User: The target is the addiction module toxin RelE from Oceanicoccus sagamiensis.

Target sequence: MKKFAFVNDAAEREYKGLPVDIQDEFGKDLRRIQYGQNPELVIRHLNSLGAGVVELKINGSPAFRCVYVVKYLDTVVVLHSFTKTTNGVDRQAMKVAEQRLKELKAAL

Starting nanobody, numbered sequentially along the chain: QVQLVETGGGLVQPGGSLRLSCTASGFTFSSYLMTWYRQAPGKQRELVAVIFPSLGTTNYTDSVRGRFTISRDNTKNMVYLQMNSLKPEDTAVYYCNVLGSSSWGQGTQVTVSS

Backbone model:
């Protein structure tokens, strides 16, 4: 079973700021991924940010996202969680996830 | 600015133990991943252990897994490395760091010799 971490305290605060039912739904898939299973939610691979970077999606009004990386340290690392405010690509959220990935990689 | 001070090294026989300490300042210690590295003569600096901030998740390079334990005390801005069952190949200067910061301490020498 892979370990689980938030990359920093901001990533944890973001996740814990999501509605509790959303935290539970993402949490089920994050745990499946820890056991080497596929997530059941809709995903997007974010290979442009880095290998092993994946976005879990919960669609609706509002919609929610959880970005994680699975490539490093035998650990599922949550990089960024957020509520989508508009349709389309959330450029700022991708910049946050990318920066936190860079910080993680710099420590390795 | 980031400042890191490593202490606790010394000379020890194979199978012995040492506890290293790192005092950190100049950043919000509790928010960030902390690491221990080591550098043996003629070798590149290598990762030894990491500890994540909020959940305290740890990881280790294979050669120290089960023998070394990283821990942190966010109230004292300290990170520790408990080293048990020491081997001659653990001989190195040990450094702590935050997020691969370019600011390094002087390190602390660990020498394992019979």
């Amino acid at each position: 079973m892979k370990k689980f971490a938030f990359v920093n305290d901001a990533a944890e605060r973001e996740y814990k700021g999501l509605p509790v039912d959303i935290q539970d739904e993402f949490g089920k898939d994050l745990r499946r991924i820890q056991y080497g299973q596929n997530p059941e939610l809709v995903i997007r691979h974010l290979n442009s940010l880095g290998a092993g970077v994946v976005e879990l999606k919960i669609n609706g009004s509002p919609a929610f996202r959880c970005v994680y990386v699975v490539k490093y340290l035998d650990t599922v690392v949550v990089l960024h969680s957020f509520t989508k405010t508009t349709n389309g690509v959330d450029r700022q959220a991708m910049k946050v996830a990318e920066q936190r990935l860079k910080e993680l990689k710099a420590a390795l | 600015q980031v400042q890191l001070v490593e202490t606790g090294g010394g000379l020890v026989q194979p199978g012995g133990s040492l506890r290293l300490s790192c005092t950190a300042s100049g950043f919000t210690f509790s928010s960030y991943l902390m690491t221990w590295y080591r550098q043996a003569p003629g070798k590149q600096r290598e990762l030894v252990a990491v500890i994540f901030p909020s959940l305290g998740t740890t990881n280790y390079t294979d050669s120290v897994r089960g023998r070394f334990t990283i821990s942190r005390d966010n109230t004292k801005n300290m990170v520790y490395l408990q080293m048990n069952s020491l081997k001659p190949e653990d001989t190195a200067v040990y450094y702590c760091n935050v997020l691969g910061s370019s600011s390094w301490g002087q390190g602390t020498q660990v020498t394992v010799s019979s």

Advisor: Every structure and outcome here is a computed prediction, and none has been checked by experiment.

User: The binder's Thr58, in CDR2, hydrogen-bonds through its backbone to target Lys3. With T58N, would the complex be more or less stable?

Advisor: Much less stable, by prediction. The mutant has no reliable placement on the target. Asparagine could make the same backbone bond, so that contact doesn't explain the loss.

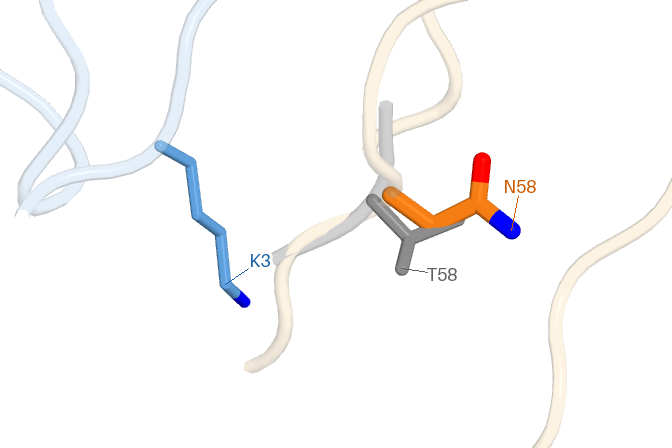
T58N beside target Lys3, with the old side chain gray, the new one orange and the target blue. The close-ups each come from a single predicted structure, whose polar contacts are dashed; a bond that most other predictions lack is treated as absent in the text.

User: The binder's Phe52 rests against target Ala5, Val7, Leu73, Val77 and Leu104. Does it bind better with F52L?

Advisor: No, predicted binding is far worse, and no convincing complex emerges. Leucine is hydrophobic too, but probably cannot cover this broad nonpolar patch as the flat ring does.

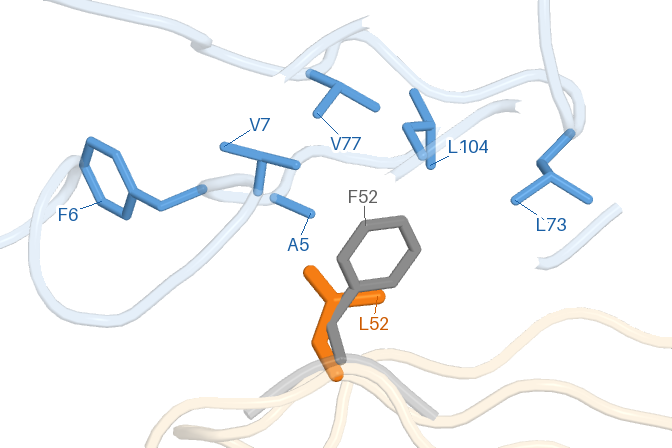
F52L overlaid on the earlier pose, among target Ala5, Val7, Leu73, Val77 and Leu104.

User: Gly100, in the binder's CDR3, only grazes target Ala106 and Ala107. Quick check on G100D: gain, loss, or wash?

Advisor: A large predicted loss. Asp100 lies against target Glu103, and repulsion between the two acids likely outweighs a new contact between binder Ser31 and target Asp9.

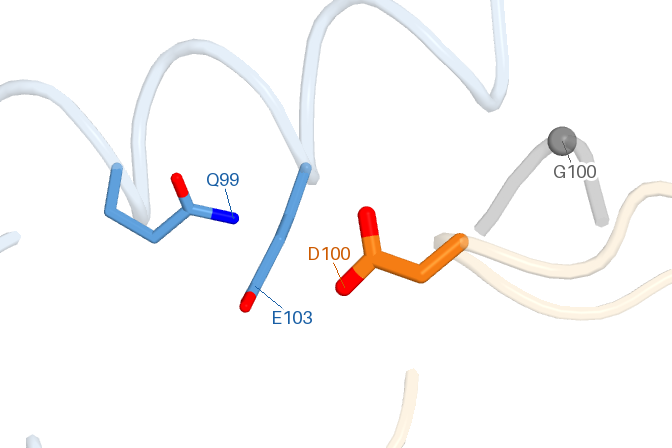
G100D near target Gln99 and Glu103, with the old binder overlaid on the new pose.

User: The binder's Val50 touches target Leu73. Is the V50P mutant worth pursuing?

Advisor: No, it is expected to bind worse. Pro50 still touches Leu73, so the cost may lie in the binder's own backbone, which proline constrains and deprives of a hydrogen-bond donor.

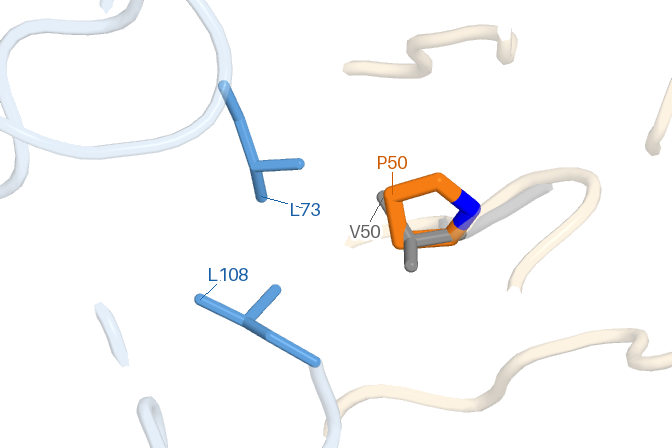
V50P with target Leu73 and Leu108.

User: Binder Ser54 hydrogen-bonds to target Glu12, while Gly100 skims target Ala106 and Ala107. Would S54E with G100L make the complex more or less stable?

Advisor: Far less stable in the model, with no dependable binding position. Glutamate beside Glu12 could be repelled, but its effect can't be separated from the leucine's.

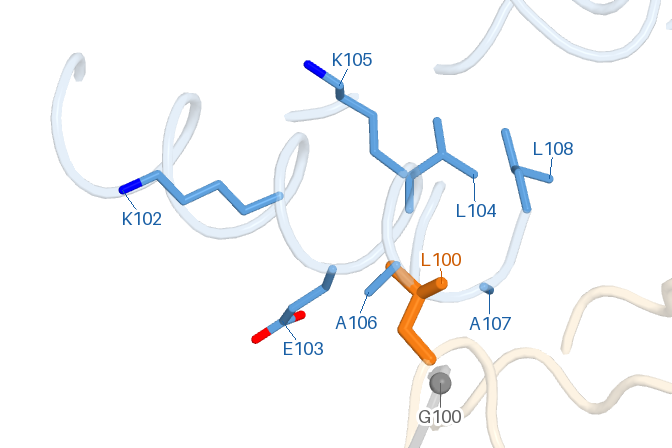
G100L overlaid on the earlier pose, near target Glu103, Ala106 and Ala107.

User: Binder Leu99 leans on target Glu103, and neighboring Gly100 hardly reaches the target. Is binding better with L99M and G100W?

Advisor: Yes, it is predicted to be better, and this mutant becomes the baseline. Met99 contacts target Glu103 and Leu104, and its backbone hydrogen-bonds to that of Ala107. Trp100 also lies against Glu103. The pair probably covers this target helix more fully without adding negative charge, though neither edit can be credited alone.

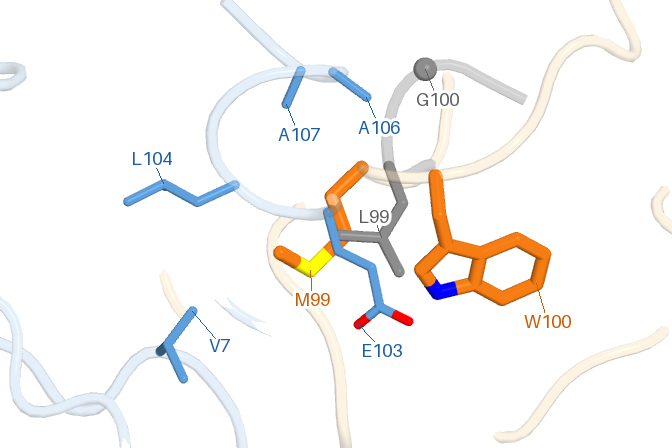
L99M and G100W with target Glu103, Leu104, Ala106 and Ala107.

User: Binder Phe52 covers the nonpolar patch, and Ser54 bonds to target Glu12. F52V with S54R: gain, loss, or wash?

Advisor: A large computed loss, leaving the binder's position uncertain. Valine likely underfills the patch, and arginine may crowd the serine's site.

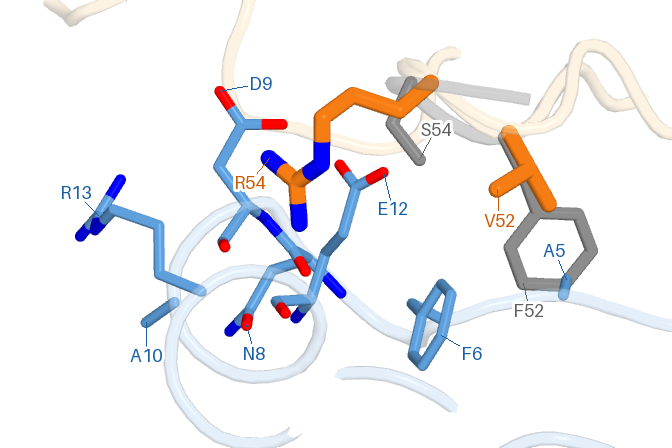
F52V and S54R overlaid on the earlier pose, near target Ala5, Asp9 and Glu12.

User: Binder Tyr32 touches target Asn8, while Asn59 sits against target Leu73 and hydrogen-bonds to its backbone. Is Y32F with N59R worth pursuing?

Advisor: No, it is predicted to bind far worse, and no trustworthy arrangement appears. Arginine may forfeit the short-range backbone bond, though the missing tyrosine hydroxyl could also matter.

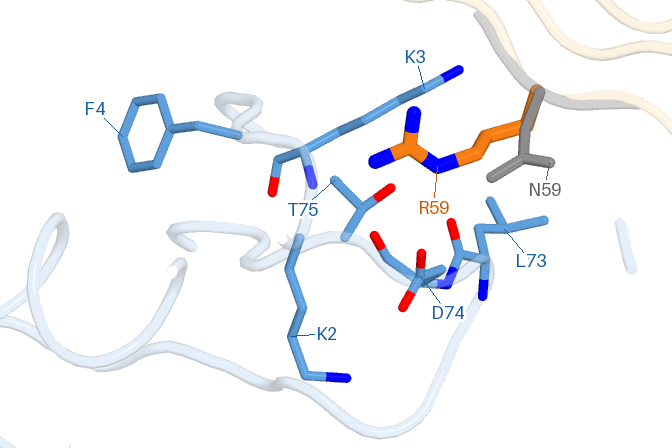
N59R overlaid on the earlier pose, near target Lys3, Leu73 and Asp74.

User: What about S54R alone, replacing the binder serine that bonds to target Glu12? Is the complex more or less stable?

Advisor: Much less stable, as modelled. Arg54 lies against target Asp9 and Glu12, but the hydrogen bond is gone. Opposite charge looks attractive here, yet a small, well-placed hydroxyl seems to matter more.

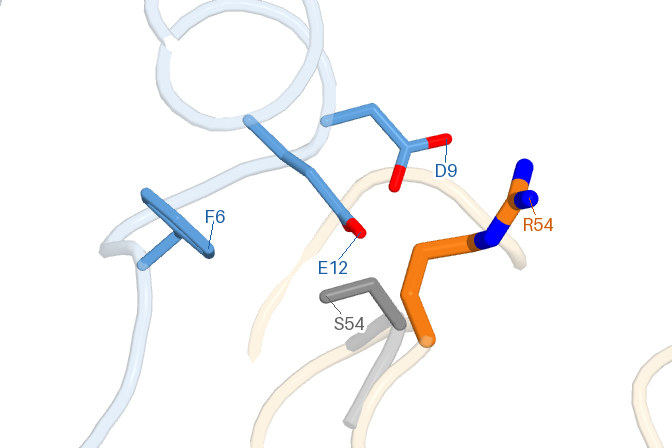
S54R with target Phe6, Asp9 and Glu12.

User: Binder Leu55 nestles against target Phe4 and Phe6. Does L55H improve binding?

Advisor: No, expected binding is far worse, and the mutant finds no clear placement. Histidine is probably too polar, or the wrong shape, to replace leucine against these rings.

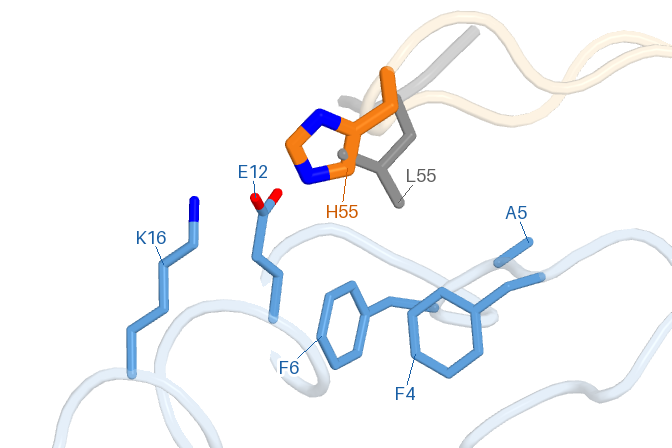
L55H with target Phe4, Phe6 and Glu12.

User: Binder Phe52 sits on the nonpolar patch. Thr57 touches target Lys3 and Ala5 and hydrogen-bonds to the backbone of Phe4. F52W with T57I: gain, loss, or wash?

Advisor: A large predicted loss, with no reliable complex to inspect. Tryptophan may be too bulky, and isoleucine has no hydroxyl to offer the target strand. Either could be responsible.

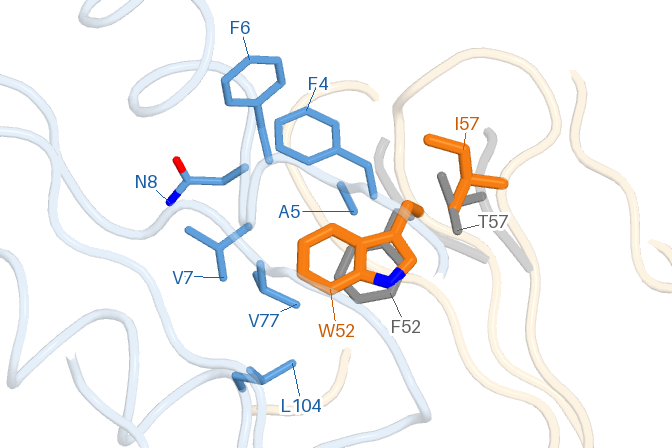
F52W and T57I overlaid on the earlier pose, near target Phe4, Ala5, Val7 and Leu104.

User: Binder Pro53 contacts target Asn8, and Trp100 contacts target Glu103. Is P53S with W100N worth pursuing?

Advisor: No, its computed binding is worse. Ser53 hydrogen-bonds to target Asp9, Asn100 still touches Glu103, and binder Leu33 reaches target Ala107. However, binder Met99 loses its backbone bond to Ala107. That loss, or a looser CDR2 without proline, may outweigh the gains.

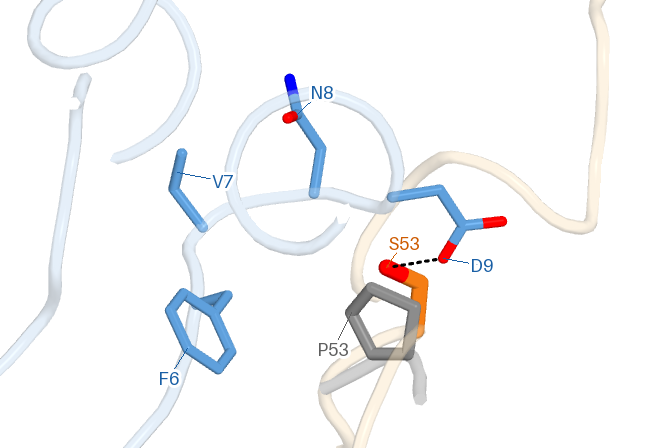
P53S with target Asn8 and Asp9.

User: Binder Ser31 shares a backbone hydrogen bond with target Asp9, and Ser54 bonds to target Glu12. Would S31T with S54G make the complex more or less stable?

Advisor: Far less stable, by prediction, and its geometry is uncertain. Glycine removes the hydroxyl that engages Glu12, a plausible cause, although threonine's extra methyl may contribute.

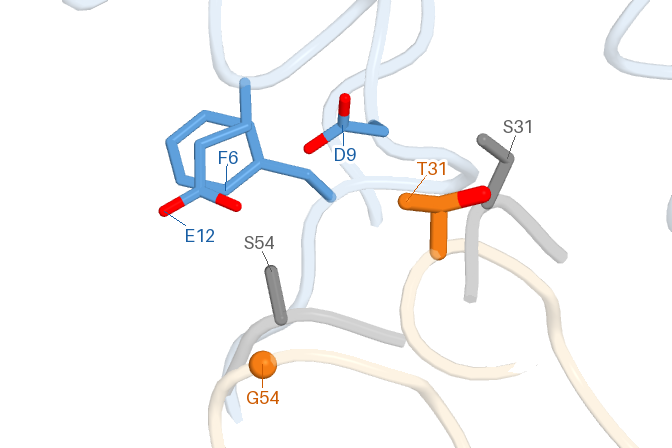
S31T and S54G with target Phe6, Asp9 and Glu12.

User: Binder Met99 engages target Glu103, Leu104 and Ala107, and Ser54 holds target Glu12. Is binding better with S54N and M99L?

Advisor: No, it is modelled as far worse, without a credible binding position. Restoring leucine may give up methionine's reach along the helix, while asparagine may not reproduce serine's bonding geometry.

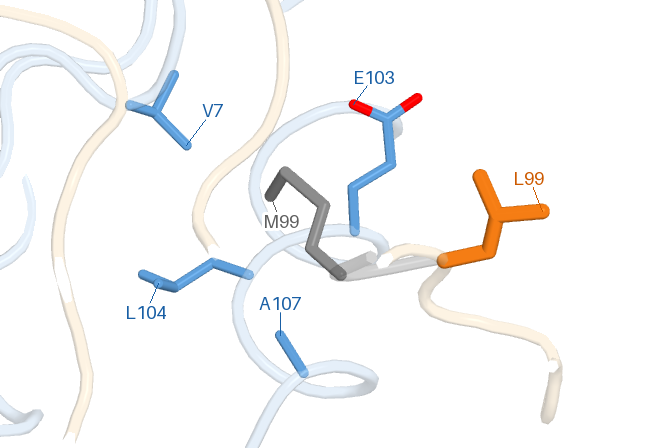
M99L with target Val7, Glu103, Leu104 and Ala107.

User: Leu33, in the binder's CDR1, only brushes target Leu104 and Ala107. Quick check on L33M: gain, loss, or wash?

Advisor: A predicted gain, so L33M joins L99M and G100W in the baseline. Met33 settles against target Leu104. Its longer, flexible side chain probably closes a nonpolar gap that branched leucine leaves open.

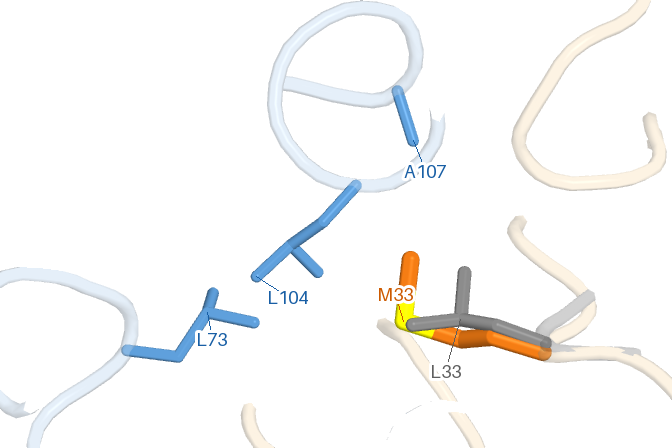
L33M with target Leu73, Leu104 and Ala107.

User: Binder Leu55 still lies against target Phe4 and Phe6. Is the L55V mutant worth pursuing?

Advisor: No, it is expected to bind far worse. Val55 makes no consistent target contact, and binder Thr57 loses touch with target Ala5. Valine seems too short, suggesting that this position needs reach as well as hydrophobicity.

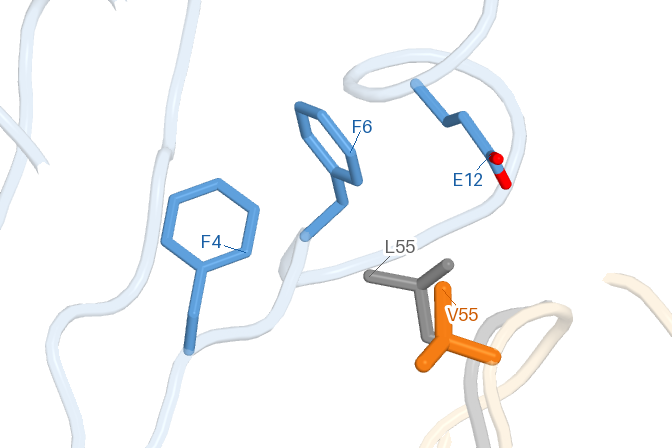
L55V with target Phe4, Phe6 and Glu12.

User: Binder Ser54 now hydrogen-bonds to both target Asp9 and Glu12, and the backbone of Thr58 bonds to target Lys3. With S54T and T58L, is the complex more or less stable?

Advisor: Much less stable in the prediction, with no well-defined arrangement. Threonine keeps a hydroxyl, but its methyl may crowd the site. Leucine at 58 could also be to blame.

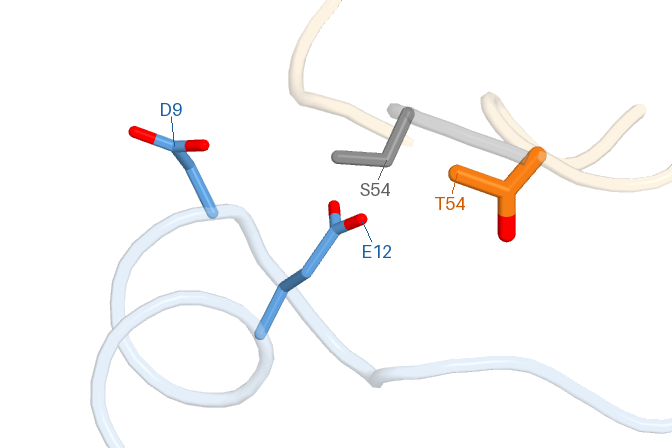
S54T with target Asp9 and Glu12.

User: Binder Thr58 bonds to target Lys3, and Asn59 to the backbone of target Leu73. Is binding better with T58S and N59I?

Advisor: No, predicted binding is far worse. Ser58 keeps its bond, while Ile59 touches Lys3 and Leu73 without one. Binder Met33 and Met99 gain contact with target Ala107, but Ser31, Tyr32 and Val50 lose their packing against target Asp9, Asn8 and Leu73, respectively. Losing the asparagine's anchor may shift the binder, though neither edit is isolated.

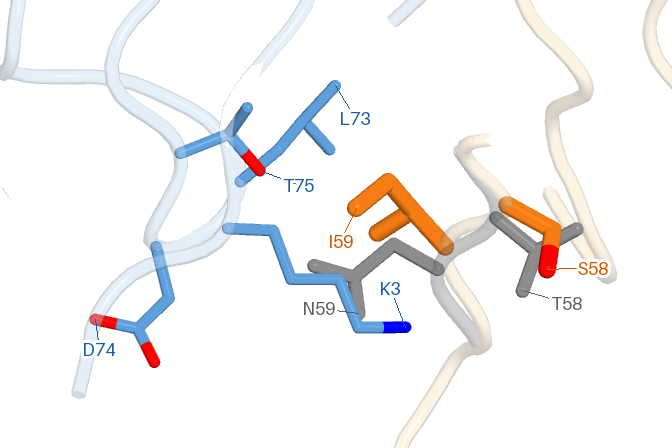
T58S and N59I with target Lys3, Leu73, Asp74 and Thr75.

User: Which design comes out best, and what does this target want from a binder?

Advisor: The baseline carrying L33M, L99M and G100W is predicted to bind far better than the start, with a confidently modelled interface.

Final sequence: QVQLVETGGGLVQPGGSLRLSCTASGFTFSSYMMTWYRQAPGKQRELVAVIFPSLGTTNYTDSVRGRFTISRDNTKNMVYLQMNSLKPEDTAVYYCNVMWSSSWGQGTQVTVSS

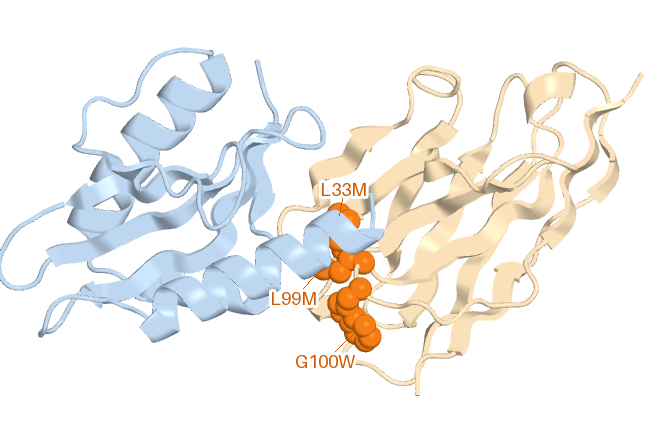
The whole final complex, with the target pale blue, the binder pale orange and the side chains changed from the start as orange spheres.

The predictions favor keeping the binder's CDR2 as the core of the interface. Phe52 supplies a ring for the nonpolar patch, and Leu55 supplies hydrophobic reach to target Phe4 and Phe6. Around them, the binder's small polar side chains make hydrogen bonds: Ser54 to target Asp9 and Glu12, and Thr57 and Asn59 to the target backbone. Binder Thr58 is also best kept, although its contact doesn't show why.

The predicted gains come along the target helix from Glu103 to Ala107, with methionine at binder position 33 and the pairing of Met99 with Trp100. The predictions argue against an acid at binder position 100, proline at 50, a smaller side chain at 52, and a shorter or polar one at 55. Every mutant replacing Ser54 also fares far worse, though only arginine is tried on its own.